Client: The target is large ribosomal subunit protein uL18: MAAKRLTGRLRRKRRVRQKVQGTEGRPRLTVYRSLNHIYAQVINDRTGQTLAAASTLSKELQGKLKATGNSGAAQAVGELVAQKALERGIKKVVFDRNGFLYHGRIKKLAEAARQKGLEF

The starting antibody Fv is: VH: EVQLVQSGAEVKKPGASVKVSCKASGYTFTDNGMHWVRQAPGQGLEWIGGIIPANGRTFYRRKFQGRVTMTADTSTSTVYMELSSLRSEDTAVYYCARTGDKSPFSLAYWGQGTLVTVSS VL: DVQVTQSPSSLSASVGDRVTITCRSSQSFDPDFVPHLISWYLHKPGKAPQLLIYEASNRASGVPDRFSGSGSGTDFTLTISSLQPEDFATYYCQQFNNHRITFGQGTKVEIK

Predicted complex (target, then binder):
């Protein structure tokens, strides 16, 4: 944690907002996790519209996952959301981990989405 | 044990502002989102907005956009909601609520509520 | 903002009755999996709301098994299999999408 400077709280707050800020023509890939599930959406922040979505509850993954709370499930969700985004002509996104650490299931999902062809 | 302790009741005149605090304890403050929900007399629950303490991002219900500001102070584990240009219809009990450990989509822990009365 | 509509707005019931409350979203927020982002709450005057059901069908910690949630598409239900004296309250459904929360208008369950 950085030492307090001029107004350390205000400086940290500004920095955090800048790091997650997306651009107009580049939608946001955002990830949520719960105890037993992981969810991903690709969102146009200007309109609030969801352009693609996938989760461990997606019909395309029914019967294909042994468990929904692990890295394998996260990989499957990352692949699926990337596939759906690419089918709609979306290749470049801004990744938003919503304050979760880039580790474990979040990281696995992101790596799978990149490997499938999303750029971020 | 997770606890959310809110500041005390407030009486305000129309046109003023109010700032309600919500001090969190019993968990890692930056792990969960915090939301504000109000209930006016005889009315249902109304979501005002939320904040992600880990990065300071806020999301406001459209009708409150421009009148509400939410902030988080990680050094004191406290979130604040400030509502400006108060009207009589803003008279309500205001709750802070934290997302659940098993699901970020629900509000599992609630503060005791803060009555804000707006009268001439 | 998207509307979430509950029905009925109120009902009268006796202890032991089976009670069903419905919640309908005015439109899908996510064409592929919206149904699982619904929560249910119990609210009594003078107390904070209490989470009952999260992600459509999971009981929150400490919630008795007489409460159950189900649903798909835009239609969701909360069922109380055998109403108890402590269950007379107002019930709210809640939808989540993209960090935003919408509550239904509530269903008041009153003693007959």
């Amino acid at each position: 944690m950085a030492a307090k400077r001029l107004t350390g709280r205000l400086r940290r707050k500004r920095r955090v907002r800048q790091k997650v800020q997306g651009t107009e023509g580049r939608p946001r890939l955002t990830v949520y996790r719960s105890l037993n599930h992981i969810y991903a959406q690709v969102i146009n922040d200007r309109t609030g519209q969801t352009l693609a979505a996938a989760s461990t509850l997606s019909k395309e993954l029914q019967g294909k996952l042994k468990a929904t709370g692990n890295s394998g499930a996260a990989q499957a969700v990352g692949e699926l959301v990337a596939q759906k985004a690419l089918e709609r002509g979306i290749k470049k996104v801004v990744f938003d981990r919503n304050g979760f650490l880039y580790h474990g299931r979040i990281k696995k999902l992101a790596e799978a989405a990149r490997q499938k062809g999303l750029e971020f | 044990e997770v606890q959310l302790v809110q500041s005390g009741a407030e009486v305000k005149k129309p046109g003023a502002s109010v700032k309600v605090s919500c001090k969190a304890s019993g968990y890692t403050f930056t792990d969960n989102g915090m939301h504000w929900v109000r209930q006016a007399p005889g009315q249902g629950l109304e979501w005002i907005g939320g904040i992600i303490p880990a990065n300071g991002r806020t999301f406001y219900r459209r009708k409150f956009q421009g009148r509400v500001t939410m902030t988080a102070d990680t050094s004191t584990s406290t979130v604040y909601m400030e509502l400006s240009s108060l009207r009589s219809e803003d008279t309500a009990v205001y709750y802070c609520a934290r997302t659940g450990d098993k699901s970020p989509f629900s509000l599992a822990y609630w503060g005791q509520g803060t009555l804000v009365t707006v009268s001439s | 903002d998207v509307q979430v509509t509950q029905s009925p707005s109120s009902l009268s019931a006796s202890v032991g009755d089976r009670v069903t409350i419905t919640c309908r979203s005015s439109q899908s927020f996510d064409p592929d999996f919206v149904p699982h982002l619904i929560s249910w709450y119990l609210h009594k005057p003078g107390k904070a709301p209490q989470l009952l059901i999260y992600e459509a069908s999971n009981r929150a910690s400490g919630v008795p098994d007489r409460f159950s949630g189900s649903g798909s598409g835009t239609d969701f239900t909360l069922t109380i299999s055998s109403l108890q004296p402590e269950d007379f309250a107002t019930y709210y459904c809640q939808q989540f999408n993209n960090h935003r929360i919408t509550f239904g208008q509530g269903t008041k369950v009153e003693i007959k």

Consultant: All structures and outcomes here are model predictions, untested by experiment.

Client: Numbering each chain sequentially, what consequence does H:R57K have for binding?

Consultant: Essentially none is predicted, so the starting design remains the incumbent. In CDR-H2, the arginine forms a salt bridge with target D96 but lies near the similarly charged target R28. Lysine keeps the bridge, avoids that repulsion and hydrogen-bonds to target N98. The pose shifts and contacts appear elsewhere, without a net benefit.

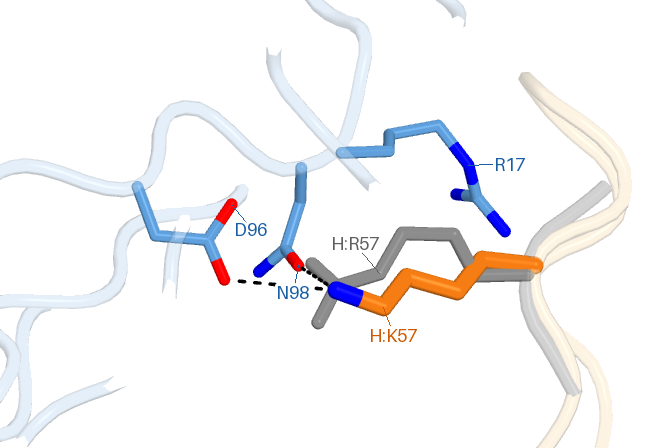
H:R57K near target R17, D96 and N98 (blue), with the old side chain gray, the new one orange and the old binder laid onto the new pose. Dashes in these pictures mark polar contacts in a single prediction; the text goes by what most predictions agree on, which may be fewer bonds.

Client: Is the variant with H:K102M and L:D32V an improvement over the incumbent?

Consultant: No, it's a predicted step backward. H:K102 in CDR-H3 only grazes target S34 and L35, while L:D32 in CDR-L1 sits near the acidic target E60. Removing that repulsion sounds helpful, but the variant cannot be placed reliably, and neither hydrophobic replacement can be blamed alone.

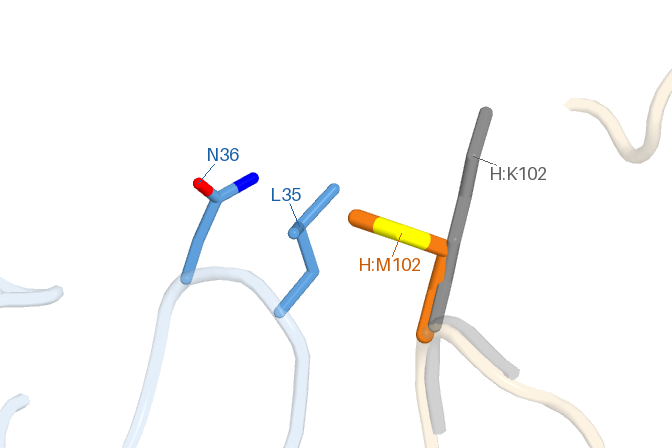
H:K102M beside target L35 and N36, overlaid on the earlier pose.

Client: What is the impact of H:P104M on binding strength?

Consultant: Predicted strength decreases. This CDR-H3 proline rests against target R33 and S34. The methionine variant has no dependable pose, but I infer that the compact ring holds a loop shape that a flexible side chain cannot.

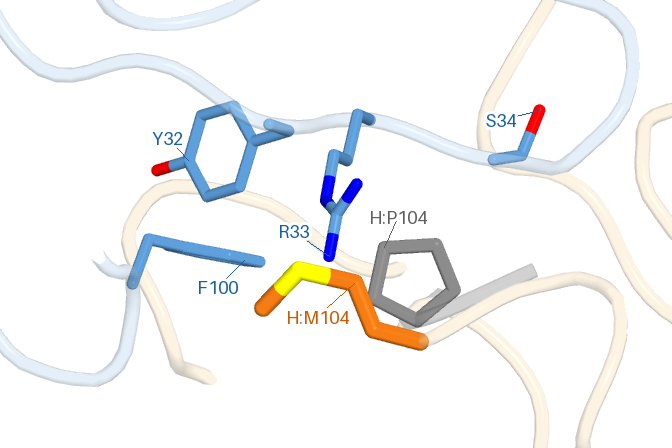
H:P104M among target Y32, R33, S34 and F100.

Client: Should H:A54S with H:F105L keep, gain or lose binding?

Consultant: It is expected to lose binding. H:A54 in CDR-H2 just brushes target G99, whereas H:F105 in CDR-H3 lies against target Y32 and Y39. Losing that aromatic contact is a plausible cause, but with paired mutations and no trustworthy pose, this variant cannot settle it.

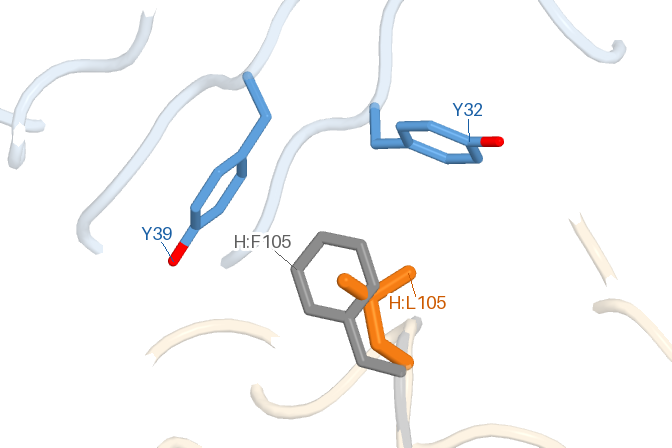
H:F105L with target Y32 and Y39, overlaid on the earlier pose.

Client: Is complex formation favoured or disfavoured by H:K102Q plus L:N98R?

Consultant: Strongly disfavoured, in the prediction. H:K102 has only marginal contact, but L:N98 in CDR-L3 hydrogen-bonds to target R28 and nestles against target I43. Arginine would bring bulk and positive charge toward target R28. That is only a suspicion, since the new arrangement is uncertain and the heavy chain changes too.

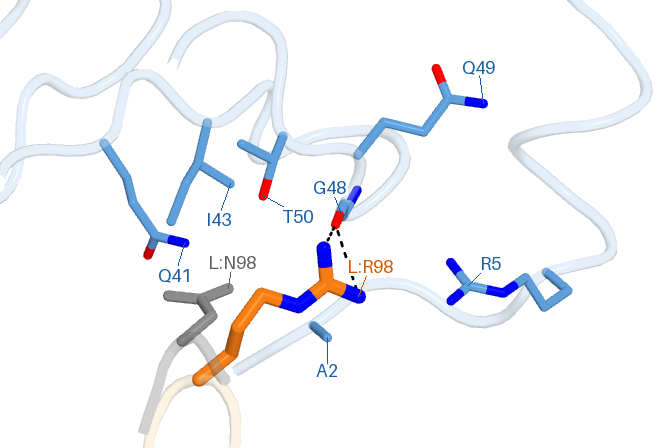
L:N98R with target residues including Q41, I43 and T50.

Client: Does H:R57F with L:L37R improve binding, or is it a liability?

Consultant: It's a predicted liability. Phenylalanine cannot keep the salt bridge to target D96, and arginine puts a charge where the CDR-L1 leucine meets the ring of target Y39. Either could hurt, and no convincing complex emerges to tell them apart.

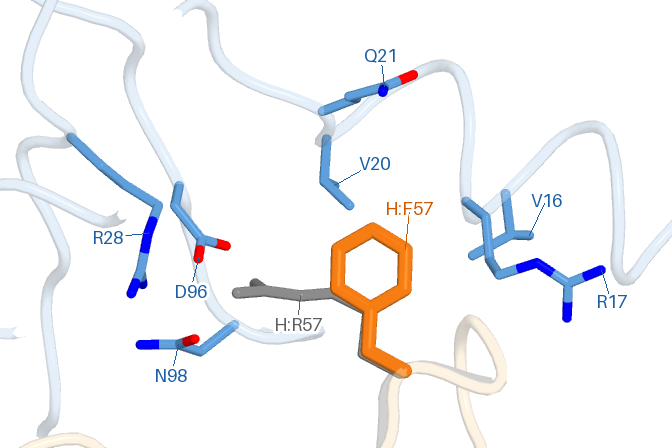
H:R57F near target R28, D96 and N98, overlaid on the earlier pose.

Client: What does H:P104E do to binding?

Consultant: Modelled binding becomes weaker. Proline's fit against target R33 and S34 gives way to an uncertain pose. An acid near an arginine might look attractive, but glutamate and methionine both fall short, suggesting that proline's shape is what matters.

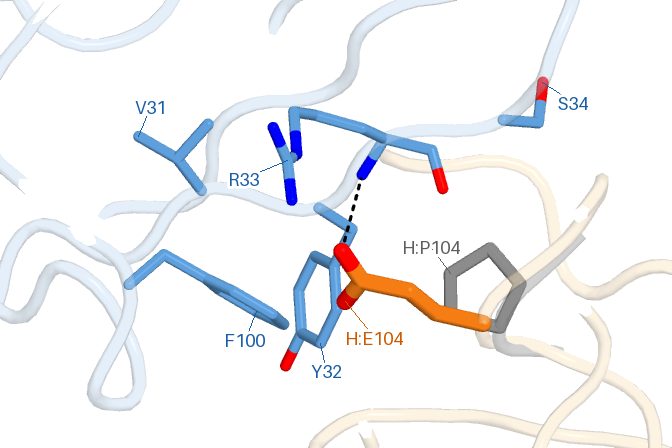
H:P104E with target Y32, R33, S34 and F100.

Client: Does L:N98H improve on the incumbent?

Consultant: No, the prediction is a step backward. Histidine can form hydrogen bonds, but its ring may not fit where asparagine reaches target R28 and I43. Its own contacts cannot be assigned with confidence.

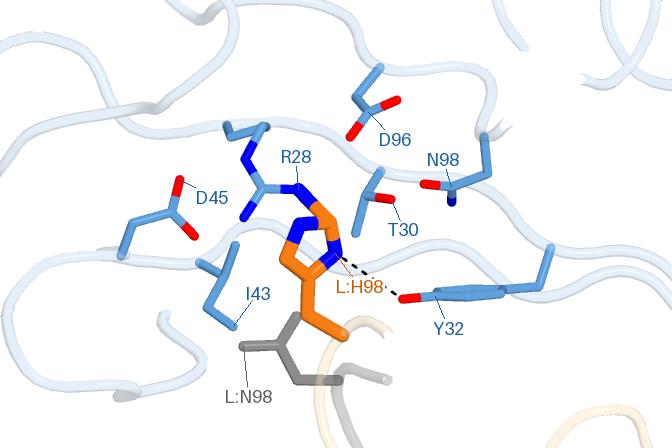
L:N98H near target R28, I43 and D45.

Client: How does H:F105E affect binding strength?

Consultant: Computed strength decreases, and the binder's placement becomes unreliable. Glutamate replaces the ring lying against target Y32 and Y39 with a charge that is probably costly to bury there.

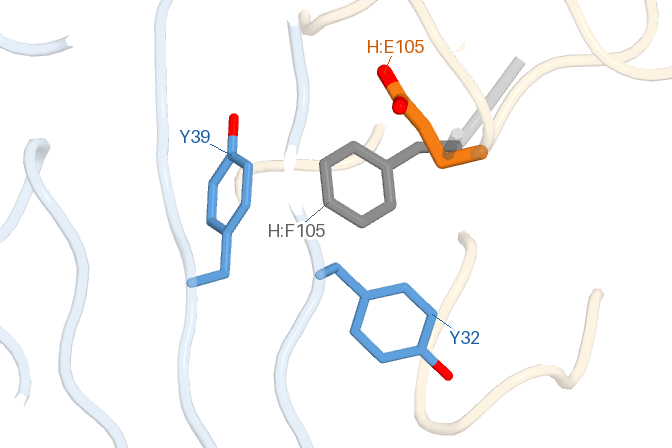
H:F105E beside target Y32 and Y39.

Client: Would H:F105N keep, gain or lose binding?

Consultant: It is expected to lose binding, again without a clear pose. Asparagine is neutral, so charge cannot be the whole problem at this position. The target's tyrosines seem to want a broad, nonpolar partner.

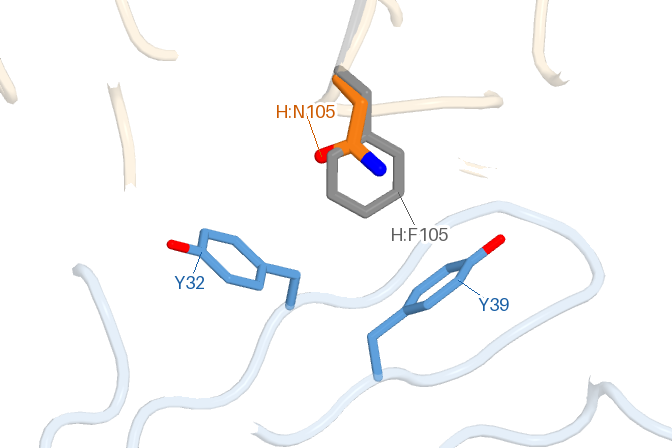
H:F105N beside target Y32 and Y39, overlaid on the earlier pose.

Client: Do L:D32E and L:H99N together favour or disfavour the complex?

Consultant: They are predicted to favour it, and this variant becomes the incumbent. L:E32 still lies near the negative charge of target E60. In CDR-L3, L:N99 keeps histidine's contact with target Y32 and hydrogen bond to target N98, and adds a backbone hydrogen bond with that tyrosine. The pose shifts, bringing H:I52 against target N98 and H:P104 against target F100. The smaller amide may seat the loop better, though neither mutation can be credited alone.

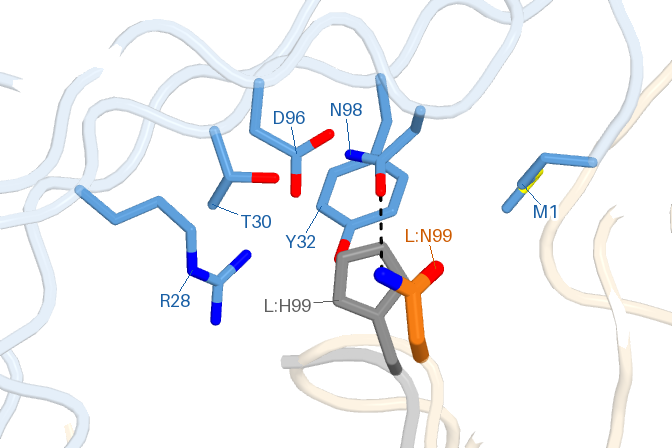
L:H99N among target R28, Y32, D96 and N98.

Client: Is L:H36G a help or a liability?

Consultant: It improves predicted binding and is carried forward. The CDR-L1 histidine leans on target L57, while glycine hardly reaches target L57 or Y39. Elsewhere, L:D30 gains a salt bridge to target K84. Removing the side chain may free the loop to make that pairing.

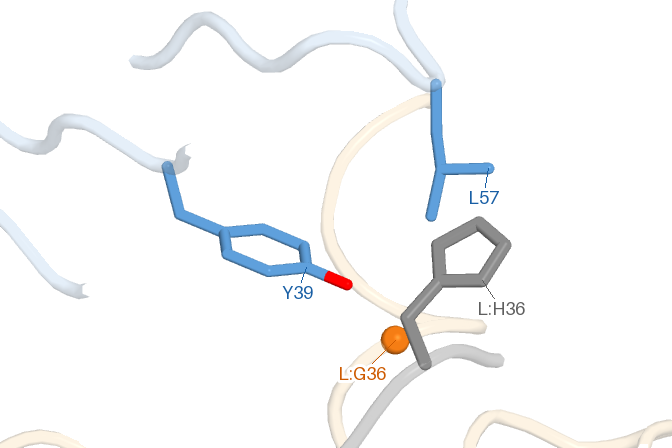
L:H36G near target Y39 and L57.

Client: What consequence does H:F105L alone have on this incumbent?

Consultant: Predicted binding becomes weaker, so phenylalanine stays. Leucine still meets target Y39 but loses target Y32. The pose moves, and a backbone-to-backbone hydrogen bond that the incumbent makes between H:K102 and target L35 disappears. Hydrophobicity alone seems insufficient without a ring that spans both tyrosines.

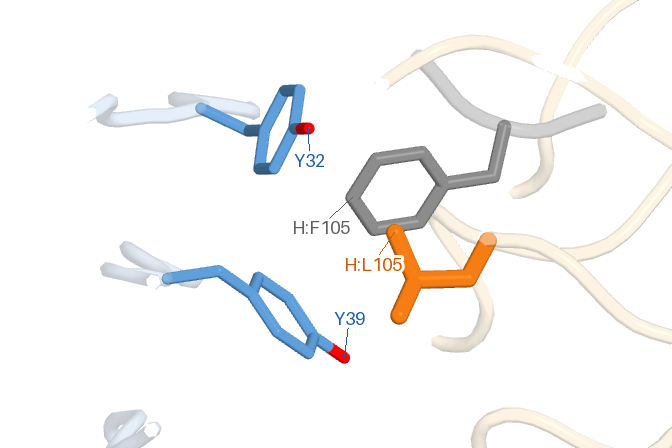
H:F105L beside target Y32 and Y39.

Client: Is L:N99T an improvement over the incumbent?

Consultant: No, it's a large predicted step backward. Asparagine hydrogen-bonds to target Y32 and N98, whereas threonine merely skims them and target R28. Although polar, its short, branched side chain probably lacks the amide's reach and geometry.

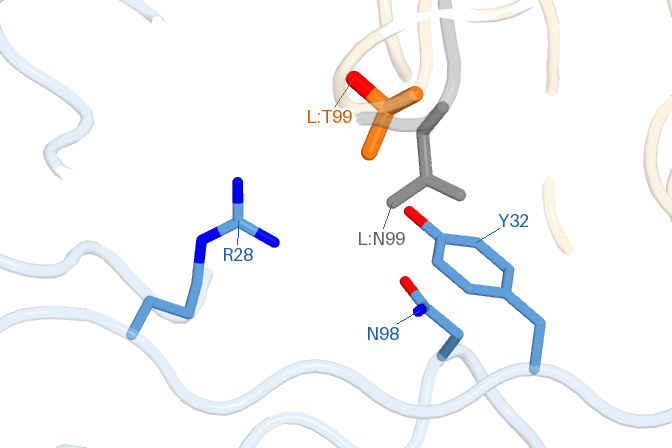
L:N99T near target R28, Y32 and N98, with the old binder laid onto the new pose.

Client: What impact does H:S103D have on binding strength?

Consultant: Predicted strength increases greatly, making this the incumbent. Serine and aspartate alike have only glancing contact with target S34, though the neighbouring H:P104 now also meets target Y32. The contacts don't explain so large a gain. Aspartate might steady CDR-H3 or complement the target's positive charge, but both ideas are conjecture.

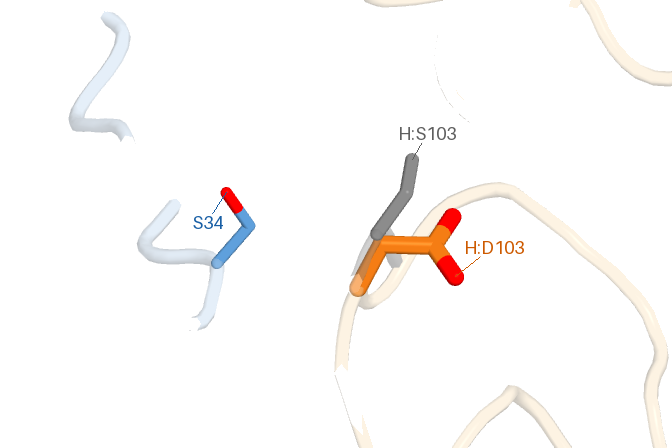
H:S103D beside target S34.

Client: Is complex formation favoured or disfavoured by L:N98S?

Consultant: Strongly disfavoured in the model, so asparagine stays. Serine preserves the hydrogen bond to target R28 but loses contact with target I43, and L:D30 comes away from target A53. With histidine also faring worse, this position appears to need a particular size as well as a hydrogen bond.

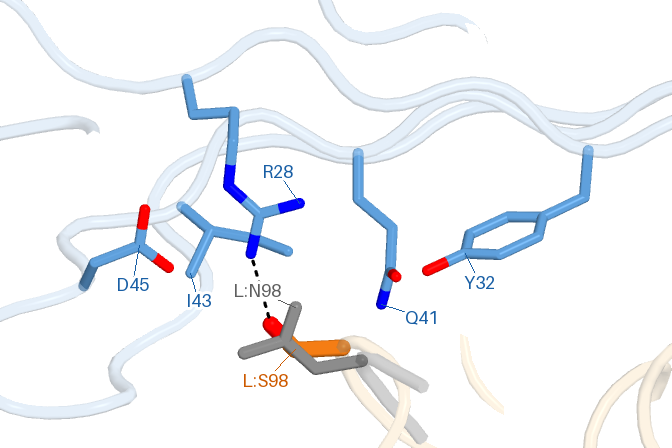
L:N98S with target R28, Q41 and I43.

Client: Which design is best overall?

Consultant: The one carrying H:S103D, L:D32E, L:H36G and L:H99N, which has a confidently modelled interface and is predicted to bind far better than the start: VH: EVQLVQSGAEVKKPGASVKVSCKASGYTFTDNGMHWVRQAPGQGLEWIGGIIPANGRTFYRRKFQGRVTMTADTSTSTVYMELSSLRSEDTAVYYCARTGDKDPFSLAYWGQGTLVTVSS VL: DVQVTQSPSSLSASVGDRVTITCRSSQSFDPEFVPGLISWYLHKPGKAPQLLIYEASNRASGVPDRFSGSGSGTDFTLTISSLQPEDFATYYCQQFNNNRITFGQGTKVEIK

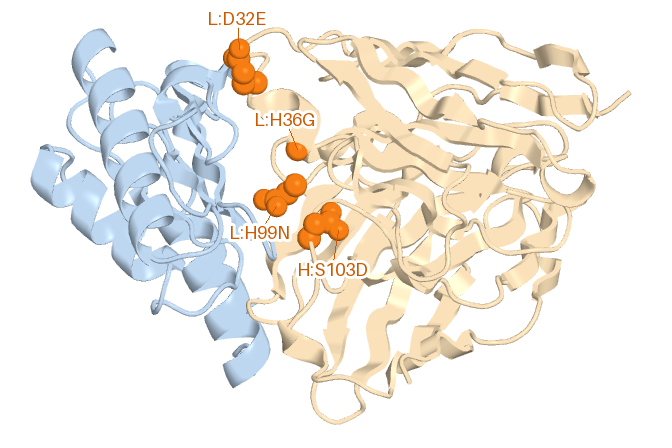
The final complex, with the target pale blue, the binder pale orange and side chains that differ from the start as orange spheres.

Client: What does this target want from a binder?

Consultant: The predictions favour a close fit around target Y32 and Y39. In CDR-H3, that means an aromatic ring at H:105 spanning both, proline at H:104 against target Y32 through S34, and aspartate over serine at H:103. In CDR-L3, they favour asparagine at L:98, reaching target R28 and I43, and at L:99, hydrogen-bonding to target Y32 and N98.

Around that core, either arginine or lysine at H:57 pairs with target D96. Glycine is preferred to histidine at L:36, accompanied by a salt bridge from L:D30 to target K84. L:F29 and L:F33 cover the target strand from T50 to S55, though no variant probes them, and the separate value of L:E32 is unknown.

The predictions argue against smaller or polar residues at H:105, long flexible ones at H:104, and replacing the asparagine at L:98 or L:99 with something merely polar. At those positions, shape appears to matter as much as chemical class.